The starting design is a 121-residue nanobody that uses all three complementarity-determining regions (CDRs) to contact a DUF2255 family protein from a Chloroflexota bacterium, possibly a single domain of that protein. All structures and binding effects described here come from computation rather than measurement.

Target sequence: MKAFPPADLARLRREGEVRIEPAAQDRERPAKPIIWVVTDDSGVFVRSYLGARGKWYQRLRKDPRATLHVGRQRIPVRARAVSGGALNKRVDDAYLHKYGKRSPDSTAAMLKPNVRRTTLRLVPA

Starting nanobody: QVQLVETGGGSVQAGDSLTLSCAASERIDEFVSLGWYRQVPGKEREPVAALFVVLGKTNYADSVEGRFTISRDNAKNTMYLRMSSLKPEDTAVYYCAATRSLMRPDRYDYWGQGTQVTVSS

This is the structural model for those sequences.
Amino acid sequence: MKAFPPADLARLRREGEVRIEPAAQDRERPAKPIIWVVTDDSGVFVRSYLGARGKWYQRLRKDPRATLHVGRQRIPVRARAVSGGALNKRVDDAYLHKYGKRSPDSTAAMLKPNVRRTTLRLVPA
Amino acid sequence: QVQLVETGGGSVQAGDSLTLSCAASERIDEFVSLGWYRQVPGKEREPVAALFVVLGKTNYADSVEGRFTISRDNAKNTMYLRMSSLKPEDTAVYYCAATRSLMRPDRYDYWGQGTQVTVSS
């Protein structure tokens, strides 16, 4: 399994908002919705704010390939569904640490059960 | 492109009620926050009501709390502002607004064109 280059990982840890561009989407108006990204020692994780109804999340469940846009930088990734109470708690803590003070309402939304169930690990493509 | 269109404005007497509607060109349950603002000529737009969609949390300006209610109907793709016990100081152009920003859900990216509400004493 490929590791993210250290510079990419450091930038993902620091940046507040990134955009995700699923490979499988409508060509007429491709979407790059704003998402949050968190990291810990075990990897890079994202959640769909809208839970399972999030269009970008649904697309990644069918075709896991995507591009993260961090400013002008493009980082190719693949998504993997993850589960487990211990992992979800660590990801919850990562959201609280990164976003909790600045954006408490949005952070609380990210911890709701229907959003937690959408946790995806991102790995380098 | 997101389009928001307000309807339901008009002229009423102090004490009356009025409900504003805001139809969206995209699903309103896909936004982080929905809101209503108002503007008196020569002044800045001011917030009136906000709805944080996923949490169902509402906030109101002190001047309207207890009198105004923000709501939505996902099936009709519409948000509402129900205004009761209207006062002459509620006279303004009312705008609906929406954002997808998680970081700053109180800063709105999409705005309607506005609808006039006039309250006579």

Residues are numbered sequentially along each chain, not by an antibody scheme. CDR1 lies against the target's loop residues Tyr49, Leu50 and Arg53. CDR2 covers a helical stretch from the target's Asp105 to Ala109 and reaches Lys112. CDR3 inserts the binder's Leu102 among the target's Trp36, Tyr49 and Ser106, with the binder's Met103 alongside. Each mutant is compared with the template, the best design up to that point, and mutated residues always belong to the binder.

Glutamine in place of Glu30, with alanine in place of Leu55, is predicted to be an affinity-reducing change. In CDR1, residue 30 trades packing on the target's Leu50 for a backbone hydrogen bond to Tyr49, and the binder's Asp29 loses its salt bridge to the target's Arg53. In CDR2, alanine only grazes the target's Asp105 and Lys112, whereas leucine packs against both and against Ala108 and Ala109. Either mutation could be responsible.

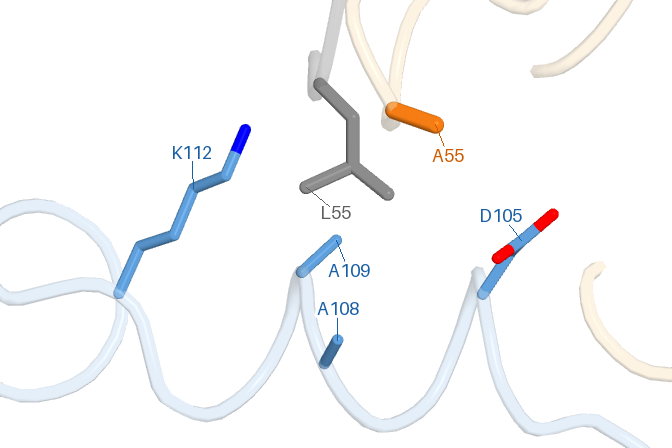
Alanine in place of Leu55 near the target's Asp105, Ala108, Ala109 and Lys112, with the old side chain gray, the new one orange and target residues blue. Dashes in these pictures mark polar contacts in a single prediction; the discussion ignores those that don't recur across predictions.

Tyrosine in place of Val32, with glutamine in place of Arg104, renders the modelled binder far less sticky toward the target. Tyr32 in CDR1 still packs on the target's Tyr49, but exchanges a backbone hydrogen bond there for a bond to the backbone of Ile34. Gln104 in CDR3 removes a positive charge near the target's Arg102 and forms no lasting contact. The binder's Phe52 also loses its packing on the target's Asp105 and Ser106, suggesting a wider disturbance.

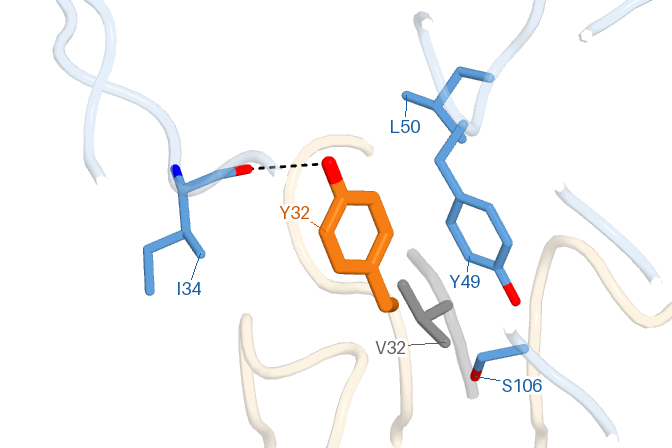
Tyrosine in place of Val32, with the target's Ile34, Tyr49, Leu50 and Ser106.

With lysine in place of Asp29 and tyrosine in place of Ser101, predicted affinity is much lower than the template's. The mutant cannot be placed reliably on the target. In the template, Asp29 pairs with the target's Arg53, and Ser101 in CDR3 hydrogen-bonds to the target's Glu17. Charge reversal beside the arginine and added bulk beside the glutamate are both plausible causes.

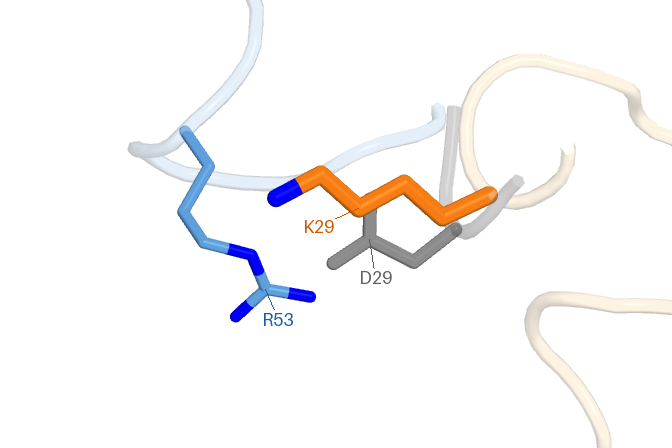
Lysine in place of Asp29, with the target's Arg53.

Given serine in place of Met103, the target is expected to be bound about as well as by the template. Methionine packs on the target's Gly16, Glu17, Tyr99 and Arg102. Serine keeps only the Glu17 packing, but preserves the backbone hydrogen bonds to the target's Glu17 and Ser103 and adds hydrogen bonds to Glu17 and Trp36. Polar contacts apparently offset the lost packing. The template keeps methionine.

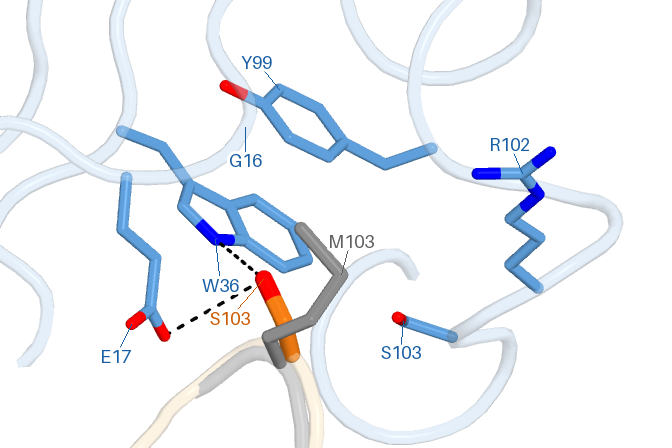
Serine in place of Met103, with the target's Gly16, Glu17, Trp36, Tyr99, Arg102 and Ser103.

The mutant with valine in place of Leu102 is computed to be a worse binder than the template. Valine retains the packing on the target's Trp36 and Tyr49 and the backbone hydrogen bond to Ser106, but no longer packs on that serine. The shorter side chain probably fills the site less completely.

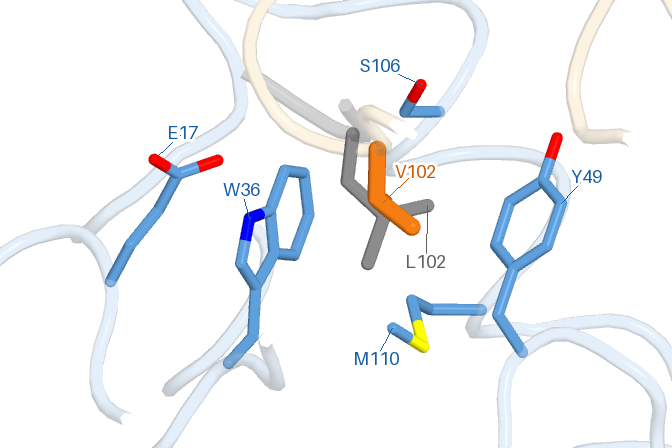
Valine in place of Leu102, with the target's Glu17, Trp36, Tyr49, Ser106 and Met110.

Arginine in place of Leu102 is evaluated next, and the result is a much looser predicted binder. No dependable binding arrangement emerges. A long, charged side chain is likely a poor match for the space leucine occupies against the target's aromatic Trp36 and Tyr49.

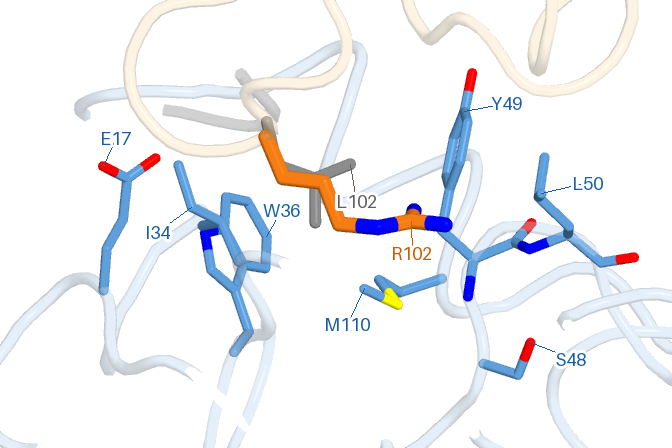
Arginine in place of Leu102, laid onto the template's pose, with the target's Glu17, Ile34, Trp36, Ser48, Tyr49, Leu50 and Met110.

Isoleucine in place of both Val32 and Leu55 is an affinity-reducing change in the model. Ile32 packs on the target's Tyr49 without valine's backbone hydrogen bond. Ile55 keeps contact with the target's Ala109 and Lys112 but loses Asp105 and Ala108. Both mutations preserve hydrophobic character, so shape seems to matter at one or both positions.

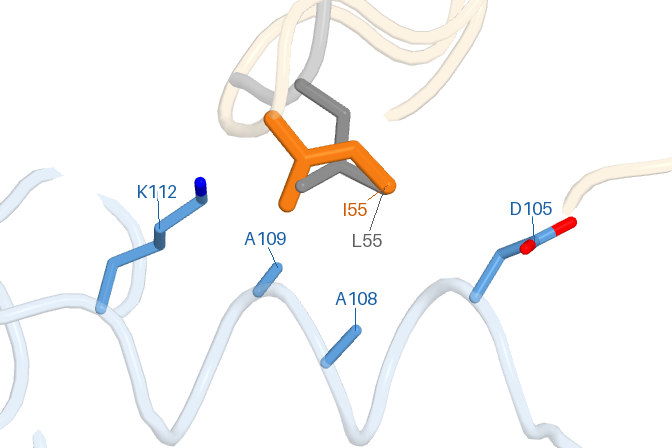
Isoleucine in place of Leu55, with the target's Asp105, Ala108, Ala109 and Lys112.

Glutamate in place of Asp29, with asparagine in place of Leu55, is predicted to make the binder less sticky. Despite having the same charge as aspartate, the longer Glu29 gives up the salt bridge and backbone hydrogen bond to the target's Arg53, only brushing that residue and Leu50. Polar Asn55 makes no persistent contact with the target helix. The cost cannot be divided between the two.

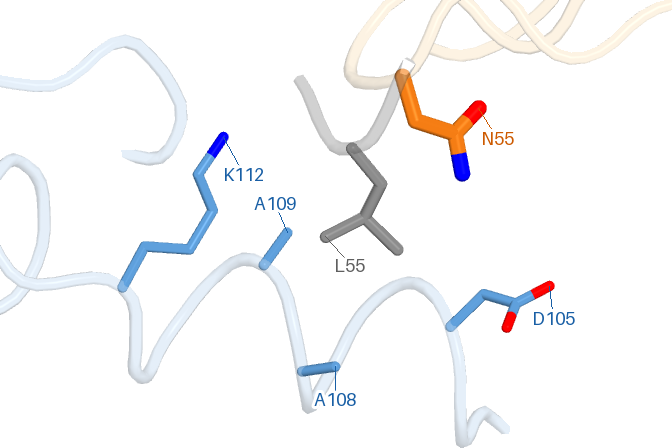
Asparagine in place of Leu55, with the target's Asp105, Ala108, Ala109 and Lys112.

With aspartate in place of Glu30 and tryptophan in place of Arg104, computed affinity is higher than the template's. Asp30 keeps the packing on the target's Leu50 and joins Asp29 in forming a salt bridge to the target's Arg53. Trp104 makes only glancing contact with the target's Glu17 and Arg102, but removes the like-charge pairing with the latter. Better charge complementarity may explain the gain, though neither mutation is tested alone. Both enter the template.

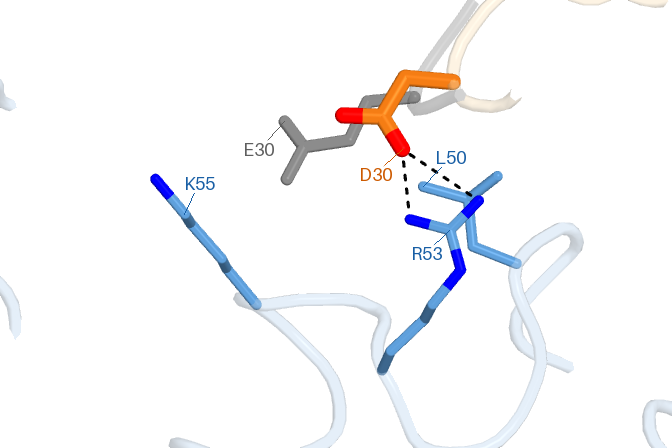
Aspartate in place of Glu30, with the target's Leu50, Arg53 and Lys55.

Following the introduction of phenylalanine in place of Leu55 and tyrosine in place of Leu102, the target is expected to be bound far worse than by the new template. The mutant has no trustworthy placement. In the template, Leu55 rests on the target's Asp105 and Leu102 against Trp36, Tyr49 and Ser106, and one or both sites may be unsuited to an aromatic ring.

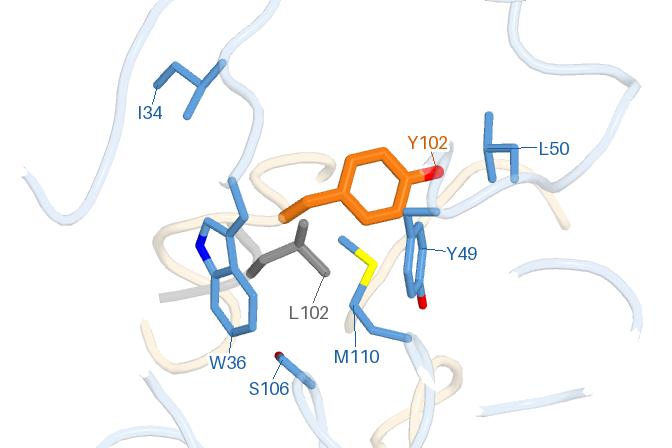
Tyrosine in place of Leu102, laid onto the template's pose, with the target's Ile34, Trp36, Tyr49, Leu50, Ser106 and Met110.

The mutant with threonine in place of Phe52 is a worse binder in the prediction. The CDR2 phenylalanine packs on the target's Asp105 and Ser106, while threonine scarcely reaches Asp105. The broad ring appears to cover the helix in a way that a small polar side chain cannot.

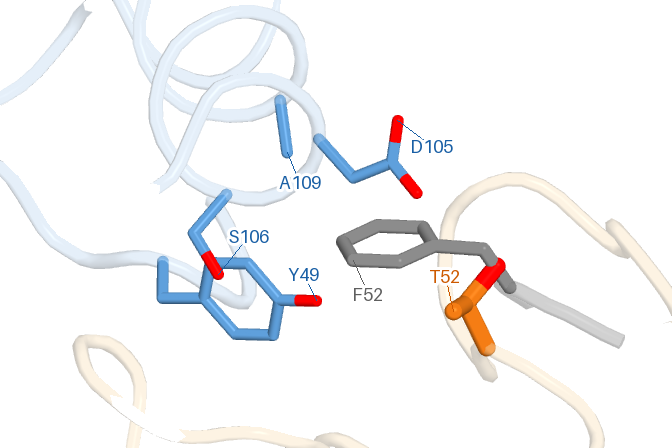
Threonine in place of Phe52, with the target's Tyr49, Asp105, Ser106 and Ala109.

Alanine in place of Val54 yields a much tighter predicted binder than the template. Valine at this CDR2 position packs on the target's Tyr49, Ala109 and Lys112. Alanine keeps only the Tyr49 packing but gains a backbone hydrogen bond to Lys112, and the binder's Arg27 now packs on the target's Arg53. The smaller side chain may let the loop settle more comfortably, although the contacts do not fully explain so large a gain. Ala54 is carried into the template.

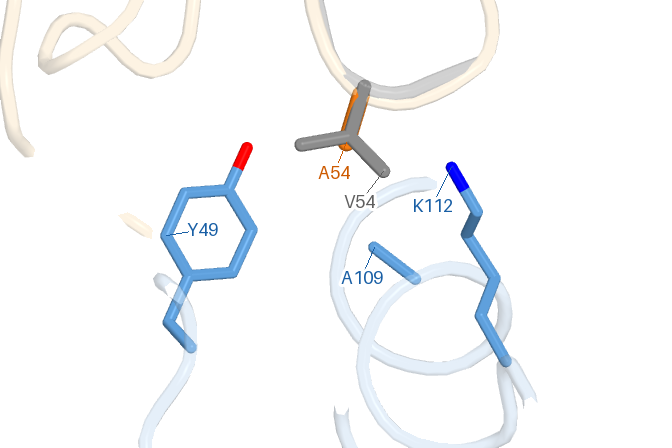
Alanine in place of Val54, with the target's Tyr49, Ala109 and Lys112.

Proline in place of Leu102 is computed to be an affinity-reducing change. Like valine, it keeps the packing on the target's Trp36 and Tyr49 and the backbone hydrogen bond to Ser106, but loses side-chain packing on that serine. The binder's Ala54 also stops packing on the target's Tyr49. Insufficient reach is again a likely factor.

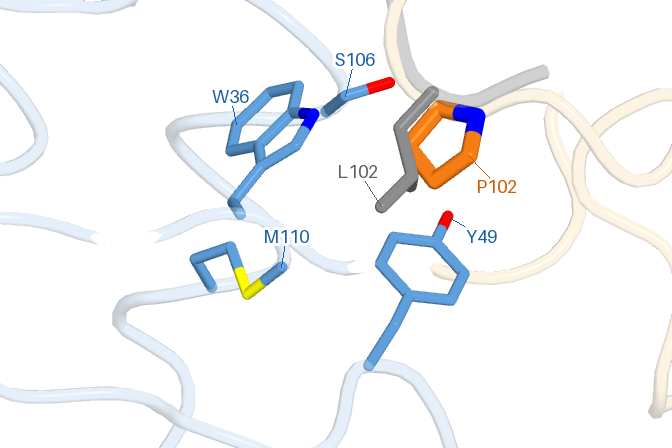
Proline in place of Leu102, with the target's Trp36, Tyr49, Ser106 and Met110.

Serine in place of Leu55 leaves the modelled binder less sticky than the template. Leucine's packing on the target's Asp105, Ala108 and Ala109 disappears, and new CDR3 contacts with the target's Glu17 evidently do not compensate. This single mutation suggests that the helix surface needs a substantial nonpolar partner.

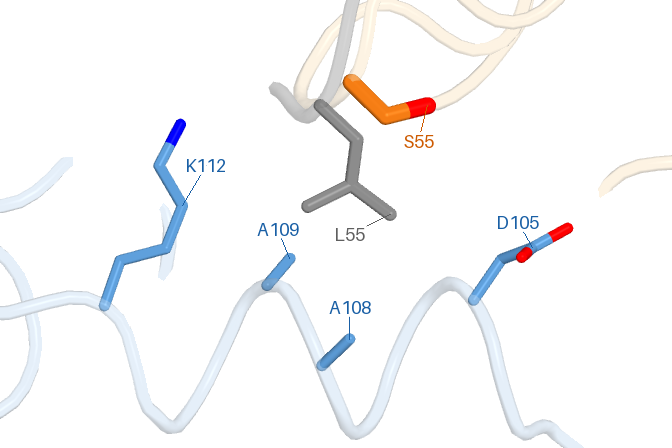
Serine in place of Leu55, with the target's Asp105, Ala108, Ala109 and Lys112.

With tyrosine in place of Leu102 as the only mutation, predicted affinity is far lower than the template's. Tyrosine packs on the target's Ile35, Trp36 and Tyr49 and makes backbone hydrogen bonds to Glu17 and Ser106. Packing on Ser106 is lost, as is that of the binder's Arg27 on the target's Arg53. These contacts do not account for the size of the drop, though the ring may fit the site poorly.

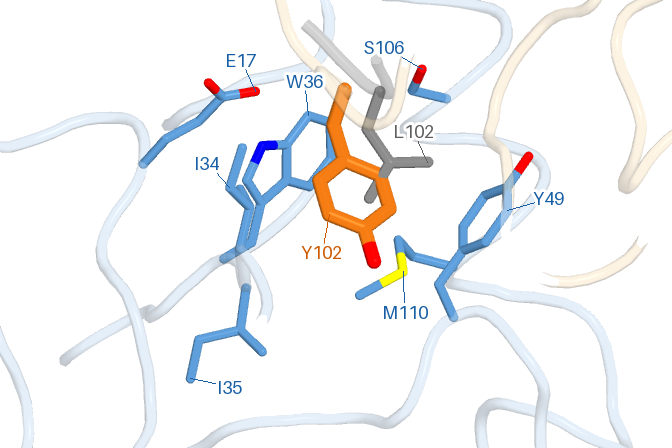
Tyrosine in place of Leu102, with the target's Glu17, Ile34, Ile35, Trp36, Tyr49, Ser106 and Met110.

Given valine in place of Leu55, the target is expected to be bound much worse than by the template. Valine packs only on the target's Lys112, leaving Asp105, Ala108 and Ala109 behind. Hydrophobicity alone seems insufficient without leucine's length and branching, although it is unclear why valine costs more than serine.

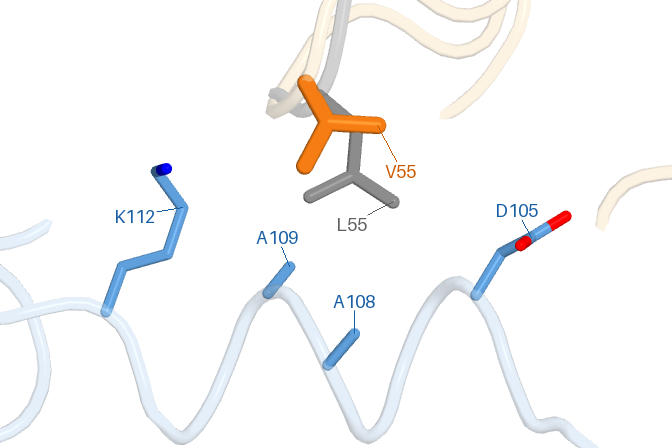
Valine in place of Leu55, with the target's Asp105, Ala108, Ala109 and Lys112.

The best design overall has aspartate in place of Glu30, alanine in place of Val54 and tryptophan in place of Arg104. It is predicted to bind far better than the starting nanobody, and its interface is modelled with confidence.

Final nanobody: QVQLVETGGGSVQAGDSLTLSCAASERIDDFVSLGWYRQVPGKEREPVAALFVALGKTNYADSVEGRFTISRDNAKNTMYLRMSSLKPEDTAVYYCAATRSLMWPDRYDYWGQGTQVTVSS

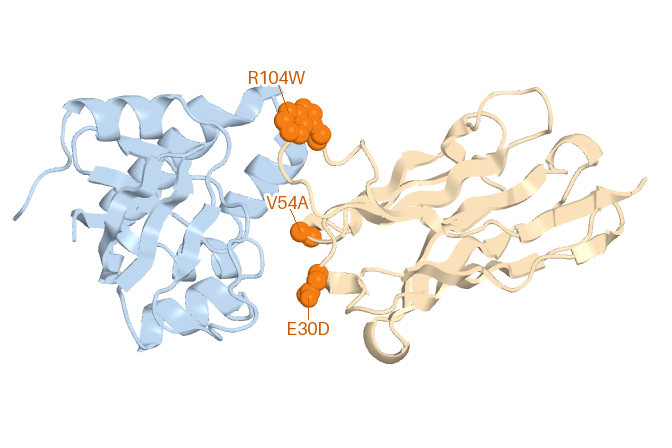
The whole final complex, with the target pale blue, the binder pale orange and the side chains that differ from the start as orange spheres.

Against this target, the predictions favor leucine at binder position 102, fitted among the target's Trp36, Tyr49 and Ser106, over shorter, aromatic or charged replacements. On the target's Asp105 to Ala109 helix they favor the binder's Phe52 ring and Leu55, with a small alanine at position 54. Small polar residues at 52 or 55, and valine at 55, are best avoided. The binder's Lys57 forms a salt bridge to the target's Asp105 but is untested, while binder position 103 accepts either methionine or serine.

On evidence from paired mutations only, the predictions also favor aspartates at binder positions 29 and 30 facing the target's Arg53, valine at 32 against the target's Tyr49, and uncharged tryptophan at 104 near the target's Arg102. Overall, they reward matched charge and side chains of the right shape more than added bulk.